Reshaping a nanobody against a bacterial DUF1905 protein

Our target is a bacterial protein containing a DUF1905 domain, and the chain we use may be just one domain of it. The site lies mostly on its strands, where several aromatic side chains are on offer, with loops and a lysine-bearing helix contributing as well.

Here is the target: MQTSSSHEAHSFGFTGEVWRWESEKASWFFVTLPIETAEQIRFFFPLRRGFGSIPVQVQIGSSCWKTSIFPDKKSGSFILPLKAPVRTKEGFGEGDDISVEVTVSP

And here is our starting nanobody: QVQLQESGGGLVQAGGSLRLSCAVSGITSSNYDVYWYRQAPGKQRELVAIIDSTGSPYYADSAKGRFTISRDNTKNTVYLQMDNLKPEDTAVYYCNAEYRSSWYWGQGTQVTVSS

Backbone model:
């Protein structure tokens, strides 16, 4: 008997372009997951539907940390925030393409 | 033990204002991020705003210009000031804290905006 859901952690690799969200008081940096990657996450973790954000572990270069990805209505995918310590350590910013691995746990 | 409690919801007429609070207990530092989400009936929970440990805010498009997130570290409390409310803002509002790579959720507070 095979169910459609995953009971173990699964990693998803992608590349994306860093973009900036800006207000008078703050800048935030994000990468948008490709729609194909979002579809794979939904396929392997269907029980995550309806929760909004998804906790993930992220690897970019030598940096590995835990954060969340957030549904994005405009793209139909998720956005991943990129905090300053990681951007500084890995040497990327707005407009750069980055290679990302996200790991989702059940 | 980390706990979050939302308050400040209620019934308000369109154009009115509400201030939601998210009281955080069980954390003795300000080194945590807080997320406000909302969920309307029959819809997925959506992100409204984030405030990180340094006080830097982020707003989703639906909130930008109308909502203000802030924090008072002396009270370990995060606020969501909601102005110019519209019926489509009707939802249960949840706060969530991210602390030391763990997630903590509140029980939610109902906001109902009537025309």
């Amino acid at each position: 008997m095979q169910t459609s859901s995953s009971h173990e952690a699964h990693s998803f690799g992608f590349t994306g372009e860093v973009w900036r969200w800006e207000s008078e008081k703050a800048s935030w940096f994000f990468v948008t997951l490709p729609i194909e990657t979002a579809e794979q996450i939904r396929f392997f973790f269907p029980l995550r539907r309806g929760f909004g954000s998804i906790p993930v572990q992220v690897q970019i270069g030598s940096s590995c940390w835990k954060t969340s990805i957030f549904p994005d209505k405009k793209s139909g995918s998720f956005i991943l925030p990129l905090k300053a310590p990681v951007r500084t350590k890995e040497g990327f910013g707005e407009g750069d393409d980055i290679s990302v691995e996200v790991t989702v746990s059940p | 033990q980390v706990q979050l409690q939302e308050s400040g919801g209620g019934l308000v007429q369109a154009g009115g204002s509400l201030r939601l609070s998210c009281a955080v207990s069980g954390i003795t530092s300000s080194n945590y991020d807080v997320y406000w989400y909302r969920q309307a009936p029959g819809k997925q929970r959506e992100l409204v705003a984030i405030i990180d440990s340094t006080g830097s805010p982020y707003y989703a498009d639906s909130a930008k210009g109308r909502f203000t997130i802030s924090r008072d570290n002396t009270k370990n409390t995060v606020y969501l000031q909601m102005d110019n409310l519209k019926p489509e803002d009707t939802a249960v509002y949840y706060c969530n804290a991210e602390y030391r790579s763990s997630w903590y959720w509140g029980q939610g507070t109902q906001v109902t905006v009537s025309s």

We number sequentially along each chain, without an antibody numbering scheme. Every structure and every change in binding we discuss comes from computation, not from measurement.

At the start, the binder's CDR2 lies against target W21, W28 and F30, while binder Y35, L47 and I50 gather around target F70. Binder D33, E46 and D61 form salt bridges with target K83, K73 and K74, respectively, and W103 in CDR3 meets target P55 and S68. Each variant is made from the best design so far, which we call the template.

We begin with Y35M in CDR1, which is computed to be favorable. Methionine rests on target F70 just as tyrosine did, and binder Y37 gains a hydrogen bond to the backbone of target S53. Perhaps the slimmer, flexible side chain keeps the hydrophobic contact while letting its neighbor settle. We carry M35 forward.

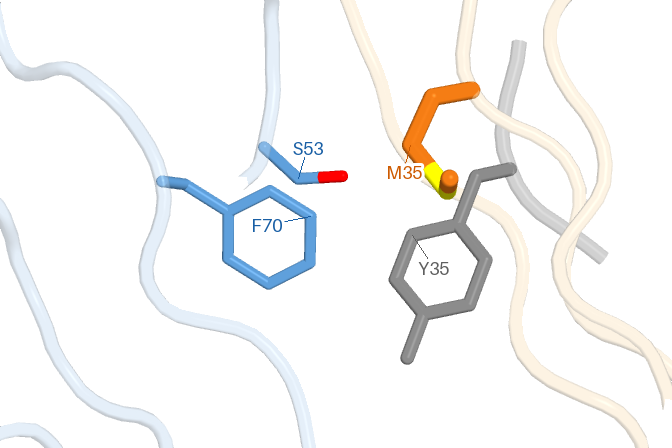
Y35M beside target S53 and F70, with the old side chain in gray, the new one in orange and target residues in blue. Each close-up shows one of several predicted models, with close polar atoms joined by dashes; some don't hold up in repeat predictions, and the text doesn't count them.

Next is Y58M in CDR2, and predicted affinity falls sharply. The tyrosine lay against target W21, W28 and F30; with methionine, the nanobody cannot be placed reliably on the target. Hydrophobic character alone seems insufficient among these rings, which may need a broad, flat partner.

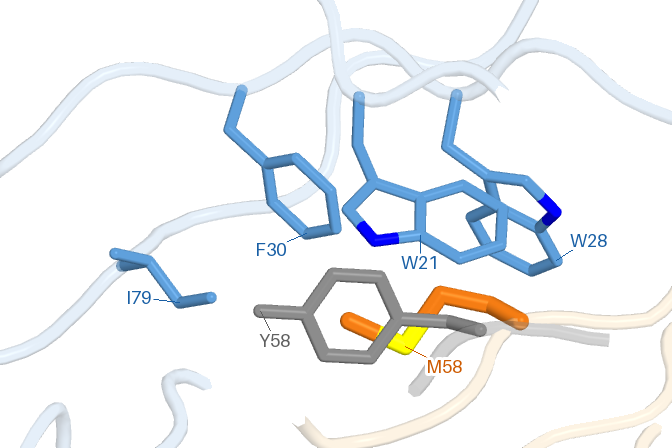
Y58M with target W21, W28, F30 and I79.

In CDR3, S101V is predicted to be very damaging. Serine only grazed target K66, yet the valine variant has no dependable bound arrangement. So faint a contact does not explain the result, although a branched side chain could disturb the loop's shape.

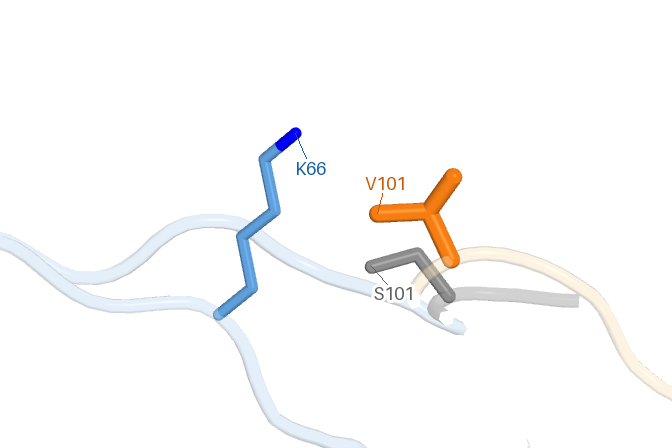
S101V next to target K66.

With Y59M in CDR2, predicted binding is much stronger. Both side chains lean on target W21, but the methionine variant adds a backbone hydrogen bond to it. Binder Y58 also reaches target I79, while binder W103 loses its packing against target S68. A plausible reading is that methionine lets the CDR2 backbone seat more closely. M59 joins the template.

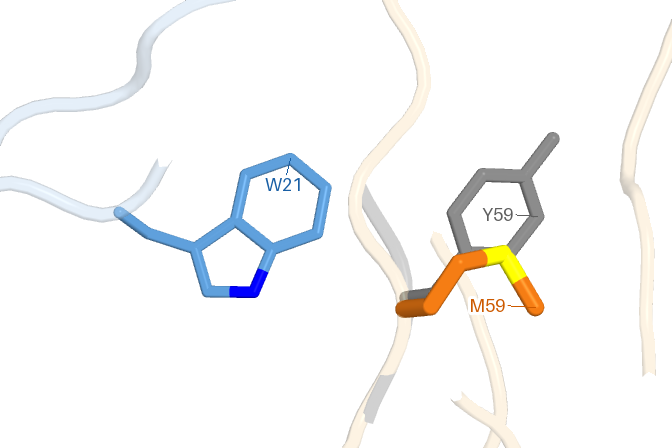
Y59M alongside target W21.

Now we take S56G, P57K and Y58I together, and the combination is computed to be highly unfavorable. In the template, S56 touched target W28, P57 met target K25 and A26 and made a backbone hydrogen bond to W28, and Y58 lay among the target's rings. Afterward, no convincing complex emerges. Both the backbone's flexibility and the aromatic contact are altered, so we cannot blame any one replacement.

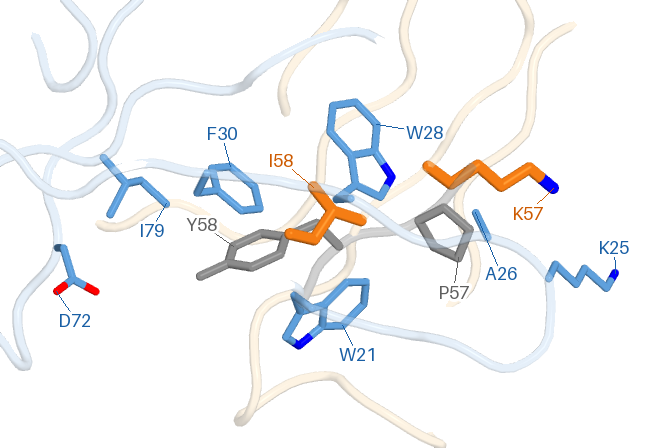
Y58I and P57K among target W21, K25, A26, W28, F30 and I79.

S29F, in CDR1, is predicted to be harmful. Neither serine nor phenylalanine keeps a lasting contact with the target, so the interface offers no explanation.

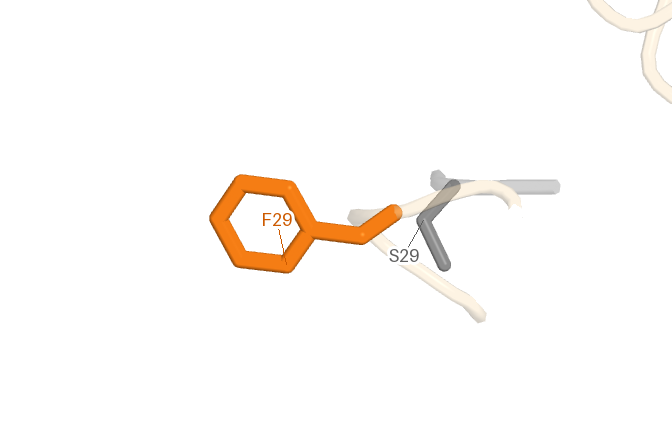
S29F, with no target residue near enough to draw.

When M35F, S56Y and S101W come together, predicted binding is far weaker. The old residues touched target F70, W28 and, faintly, K66, respectively; the variant's position on the target is uncertain. Each replacement brings a larger, aromatic side chain, so crowding is possible, but we cannot separate their effects.

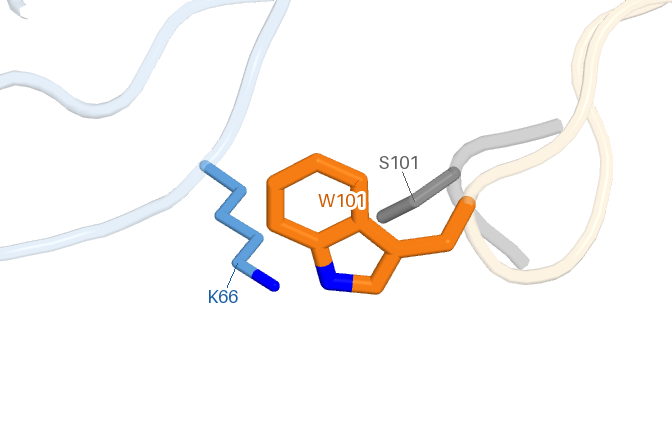
S101W near target K66, with the variant laid onto the template's pose.

Combining S29F, D33E and W103A is predicted to be advantageous. Position 29 still makes no lasting contact. D33 had none in this template either, while the longer glutamate just brushes target W28 and F70. Alanine gives up the tryptophan's packing on target P55 and its hydrogen bonds to target S53 and S68, but binder E98 gains a hydrogen bond to S53.

Removing the bulky ring may give that glutamate better access to the target's serines. Still, no replacement can claim the gain by itself, and S29F alone was computed to be unfavorable. All three enter the template.

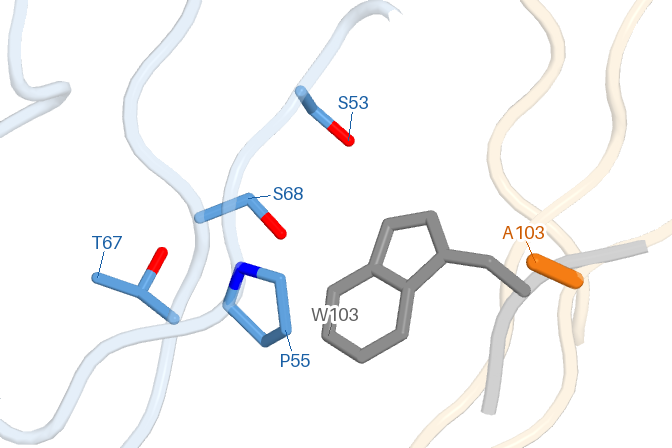
W103A with target S53, P55, T67 and S68.

With Y58W, predicted affinity falls. Tryptophan keeps the contacts with target W21, W28 and F30 but misses I79, and binder M59 no longer packs against target W21. The site appears to accept the larger ring only at some cost to the surrounding fit.

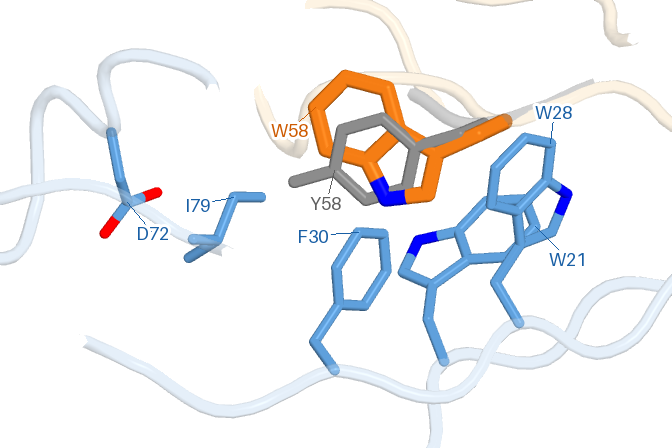
Y58W amid target W21, W28, F30 and I79.

Y58I, this time on its own, is predicted to be severely harmful. Where tyrosine spanned target W21, W28, F30 and I79, isoleucine yields no trustworthy binding geometry. A branched aliphatic group presumably cannot reproduce the face of a ring.

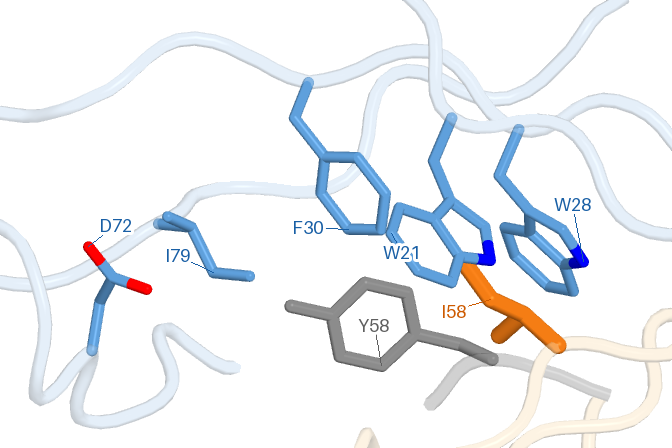
Y58I and the target's W21, W28, F30 and I79.

For Y58D, predicted binding is much weaker. The tyrosine's packing again gives way to a complex that cannot be modelled with confidence. Aspartate is short and charged, so it would probably leave the hydrophobic patch unfilled while paying a price for shedding water.

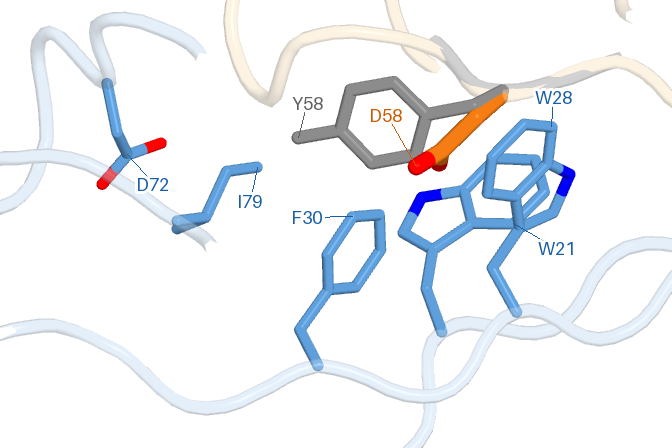
Y58D overlaid on the template's pose, with target W21, W28, F30 and I79.

M59Y restores the original residue, and it is computed to be unfavorable. Tyrosine still touches target W21, but the backbone hydrogen bond goes. Binder P57 also leaves target A26, and a new hydrogen bond from binder S101 to target K66 evidently does not compensate. Tyrosine did make that backbone bond in the starting design, so it seems to make the bond less secure without ruling it out.

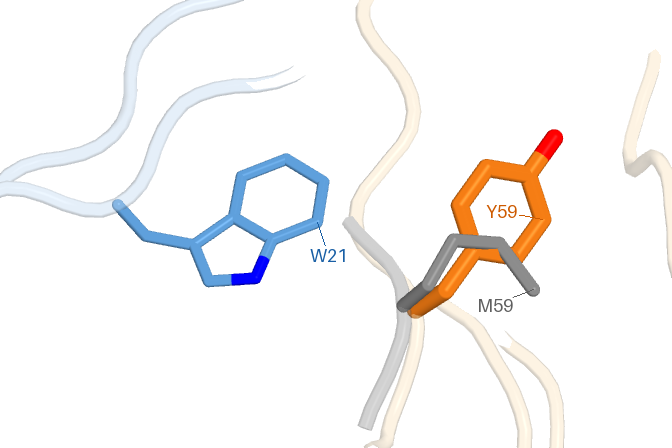
M59Y beside target W21.

Y58F is predicted to be tolerated, with essentially no change. Phenylalanine meets target W21, W28, F30 and I79 just as tyrosine does. This suggests that the six-membered ring does the work and the hydroxyl adds little. The template keeps Y58.

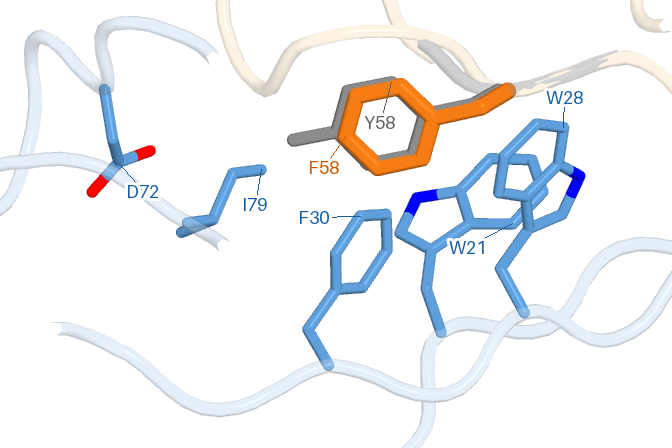
Y58F surrounded by target W21, W28, F30 and I79.

One position back, P57K is predicted to be strongly damaging. The backbone hydrogen bond to target W28 survives, and binder S56 gains a hydrogen bond to the same residue. However, the proline's contact with target A26 disappears, as does that between binder Y58 and target I79. Proline's rigid ring may hold CDR2 in a shape that a flexible, charged lysine cannot maintain.

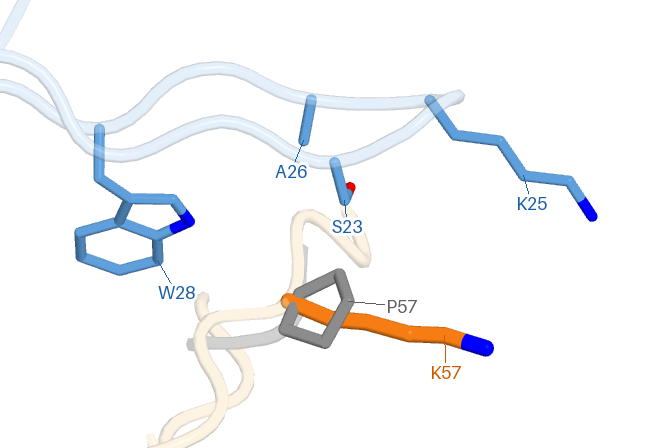
P57K near target S23, K25, A26 and W28.

With E33D, Y58A and E98D together, predicted affinity falls steeply. Before, E33 skimmed target W28 and F70, Y58 filled the aromatic patch, and E98 hydrogen-bonded to target S53 and S68. With all three shortened, we have no reliable picture of the complex. Losing the ring is a likely contributor, given the single replacements at 58, but it is not isolated here.

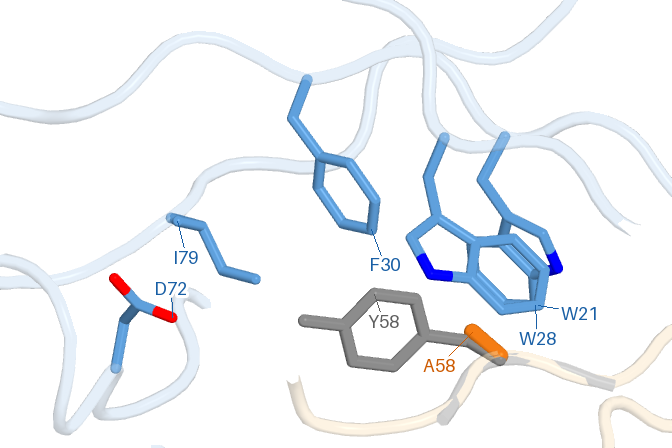
Y58A superimposed on the template's pose, beside target W21, W28, F30 and I79.

The variant carrying D52E, Y58F and E98S is computed to be very unfavorable. Glutamate at 52 preserves the packing on target W28 and the salt bridge with target K83. F58 keeps its aromatic partners but loses target I79, and S98 only grazes target S53 and S68, where glutamate made hydrogen bonds. Since Y58F alone is predicted to be harmless, those lost bonds are a reasonable suspect, though D52E or the combination could also matter.

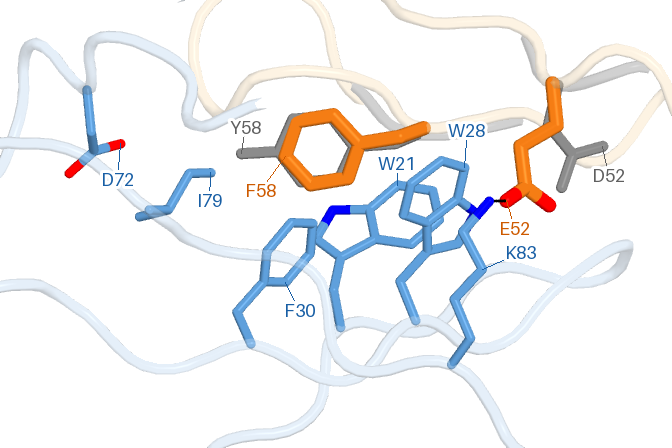
Y58F and D52E with target W21, W28, F30, I79 and K83.

M59V is predicted to be harmless, leaving binding about where it was. Valine retains the backbone hydrogen bond to target W21 without the side-chain packing, and binder Y58 slips away from target I79. We can infer that the backbone bond matters more than packing at 59, and that the I79 contact is not decisive by itself. M59 stays.

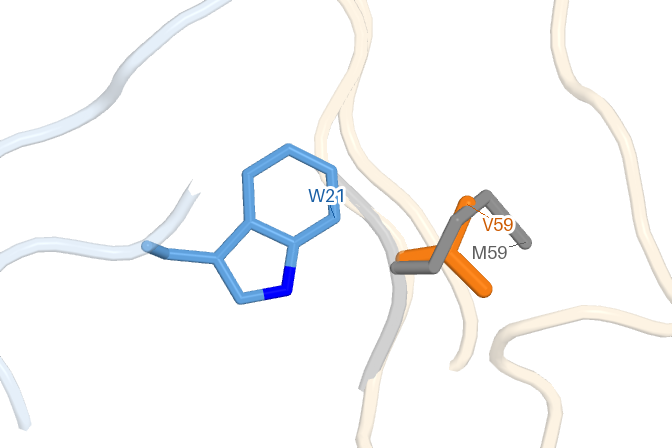
M59V next to target W21.

Taking I50V, S56G and Y58I together, we find that predicted binding is far weaker. I50 bridged target W28 and F70, S56 touched W28, and Y58 occupied the aromatic patch; the variant has no well-defined placement. Y58I alone behaves similarly, so we learn little about the other two replacements.

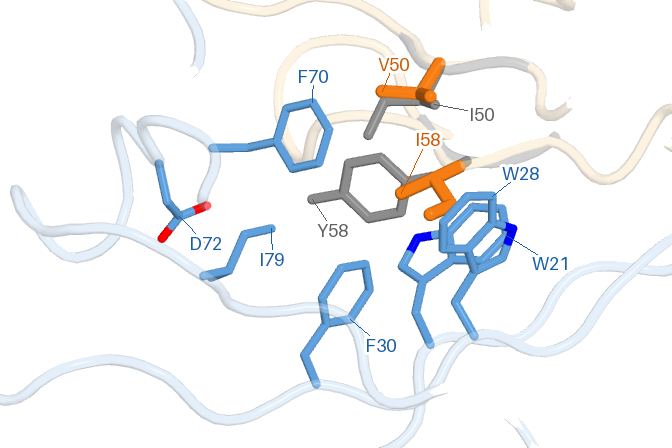
Y58I and I50V laid onto the template's pose, with target W21, W28, F30, F70 and I79.

In CDR3, E98Y is predicted to be highly damaging. Tyrosine packs against target P55, T67 and S68 and hydrogen-bonds to the backbone of T67, but the glutamate's hydrogen bonds to target S53 and S68 are gone. The new contacts apparently cannot replace a carboxylate that reaches both serines.

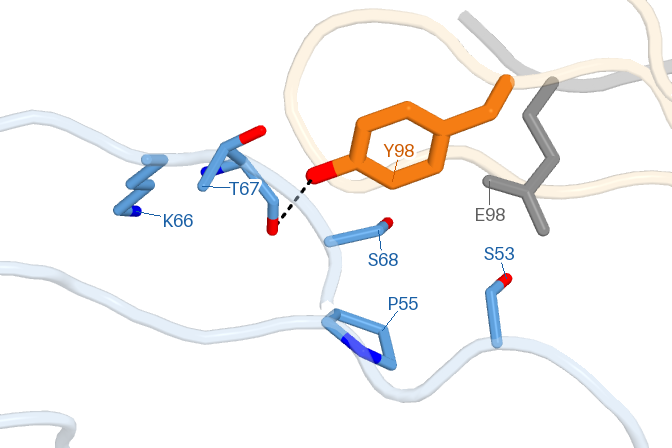
E98Y with target S53, P55, K66, T67 and S68.

The best design overall therefore carries S29F, D33E, Y35M, Y59M and W103A. Its predicted binding is much stronger than that of the starting nanobody, and its interface is modelled with confidence.

Here is its sequence: QVQLQESGGGLVQAGGSLRLSCAVSGITFSNYEVMWYRQAPGKQRELVAIIDSTGSPYMADSAKGRFTISRDNTKNTVYLQMDNLKPEDTAVYYCNAEYRSSAYWGQGTQVTVSS

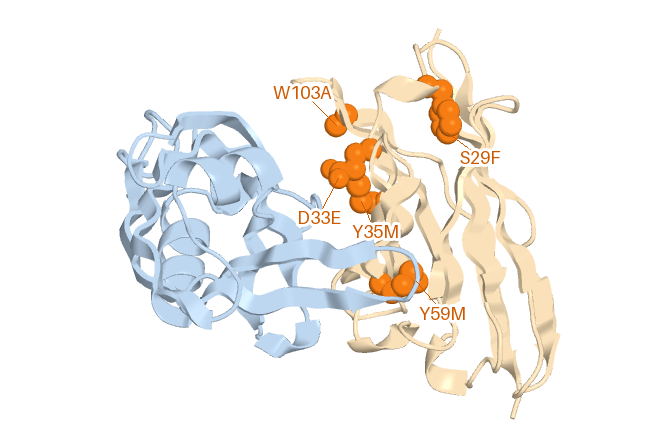
The whole final complex, with the target in pale blue, the binder in pale orange and side chains that differ from the start as orange spheres.

So what does this target want from a binder? Above all, the predictions favor a CDR2 fitted to target W21, W28 and F30. That means tyrosine or phenylalanine at binder position 58, proline at 57, and at 59 a residue such as methionine or valine that supports the backbone hydrogen bond to target W21. They also favor methionine at binder position 35, beside L47 and I50 on target F70, and glutamate at 98 to reach target S53 and S68. Around this core, binder E46, D61 and D52 pair with target K73, K74 and K83, although no variant tests those salt bridges individually.

The predictions argue against aliphatic or acidic side chains at binder position 58 and, less strongly, against tryptophan there. They also disfavor lysine at 57, tyrosine at 59 or 98, and valine at 101, a position that proves sensitive despite having hardly any contact with the target.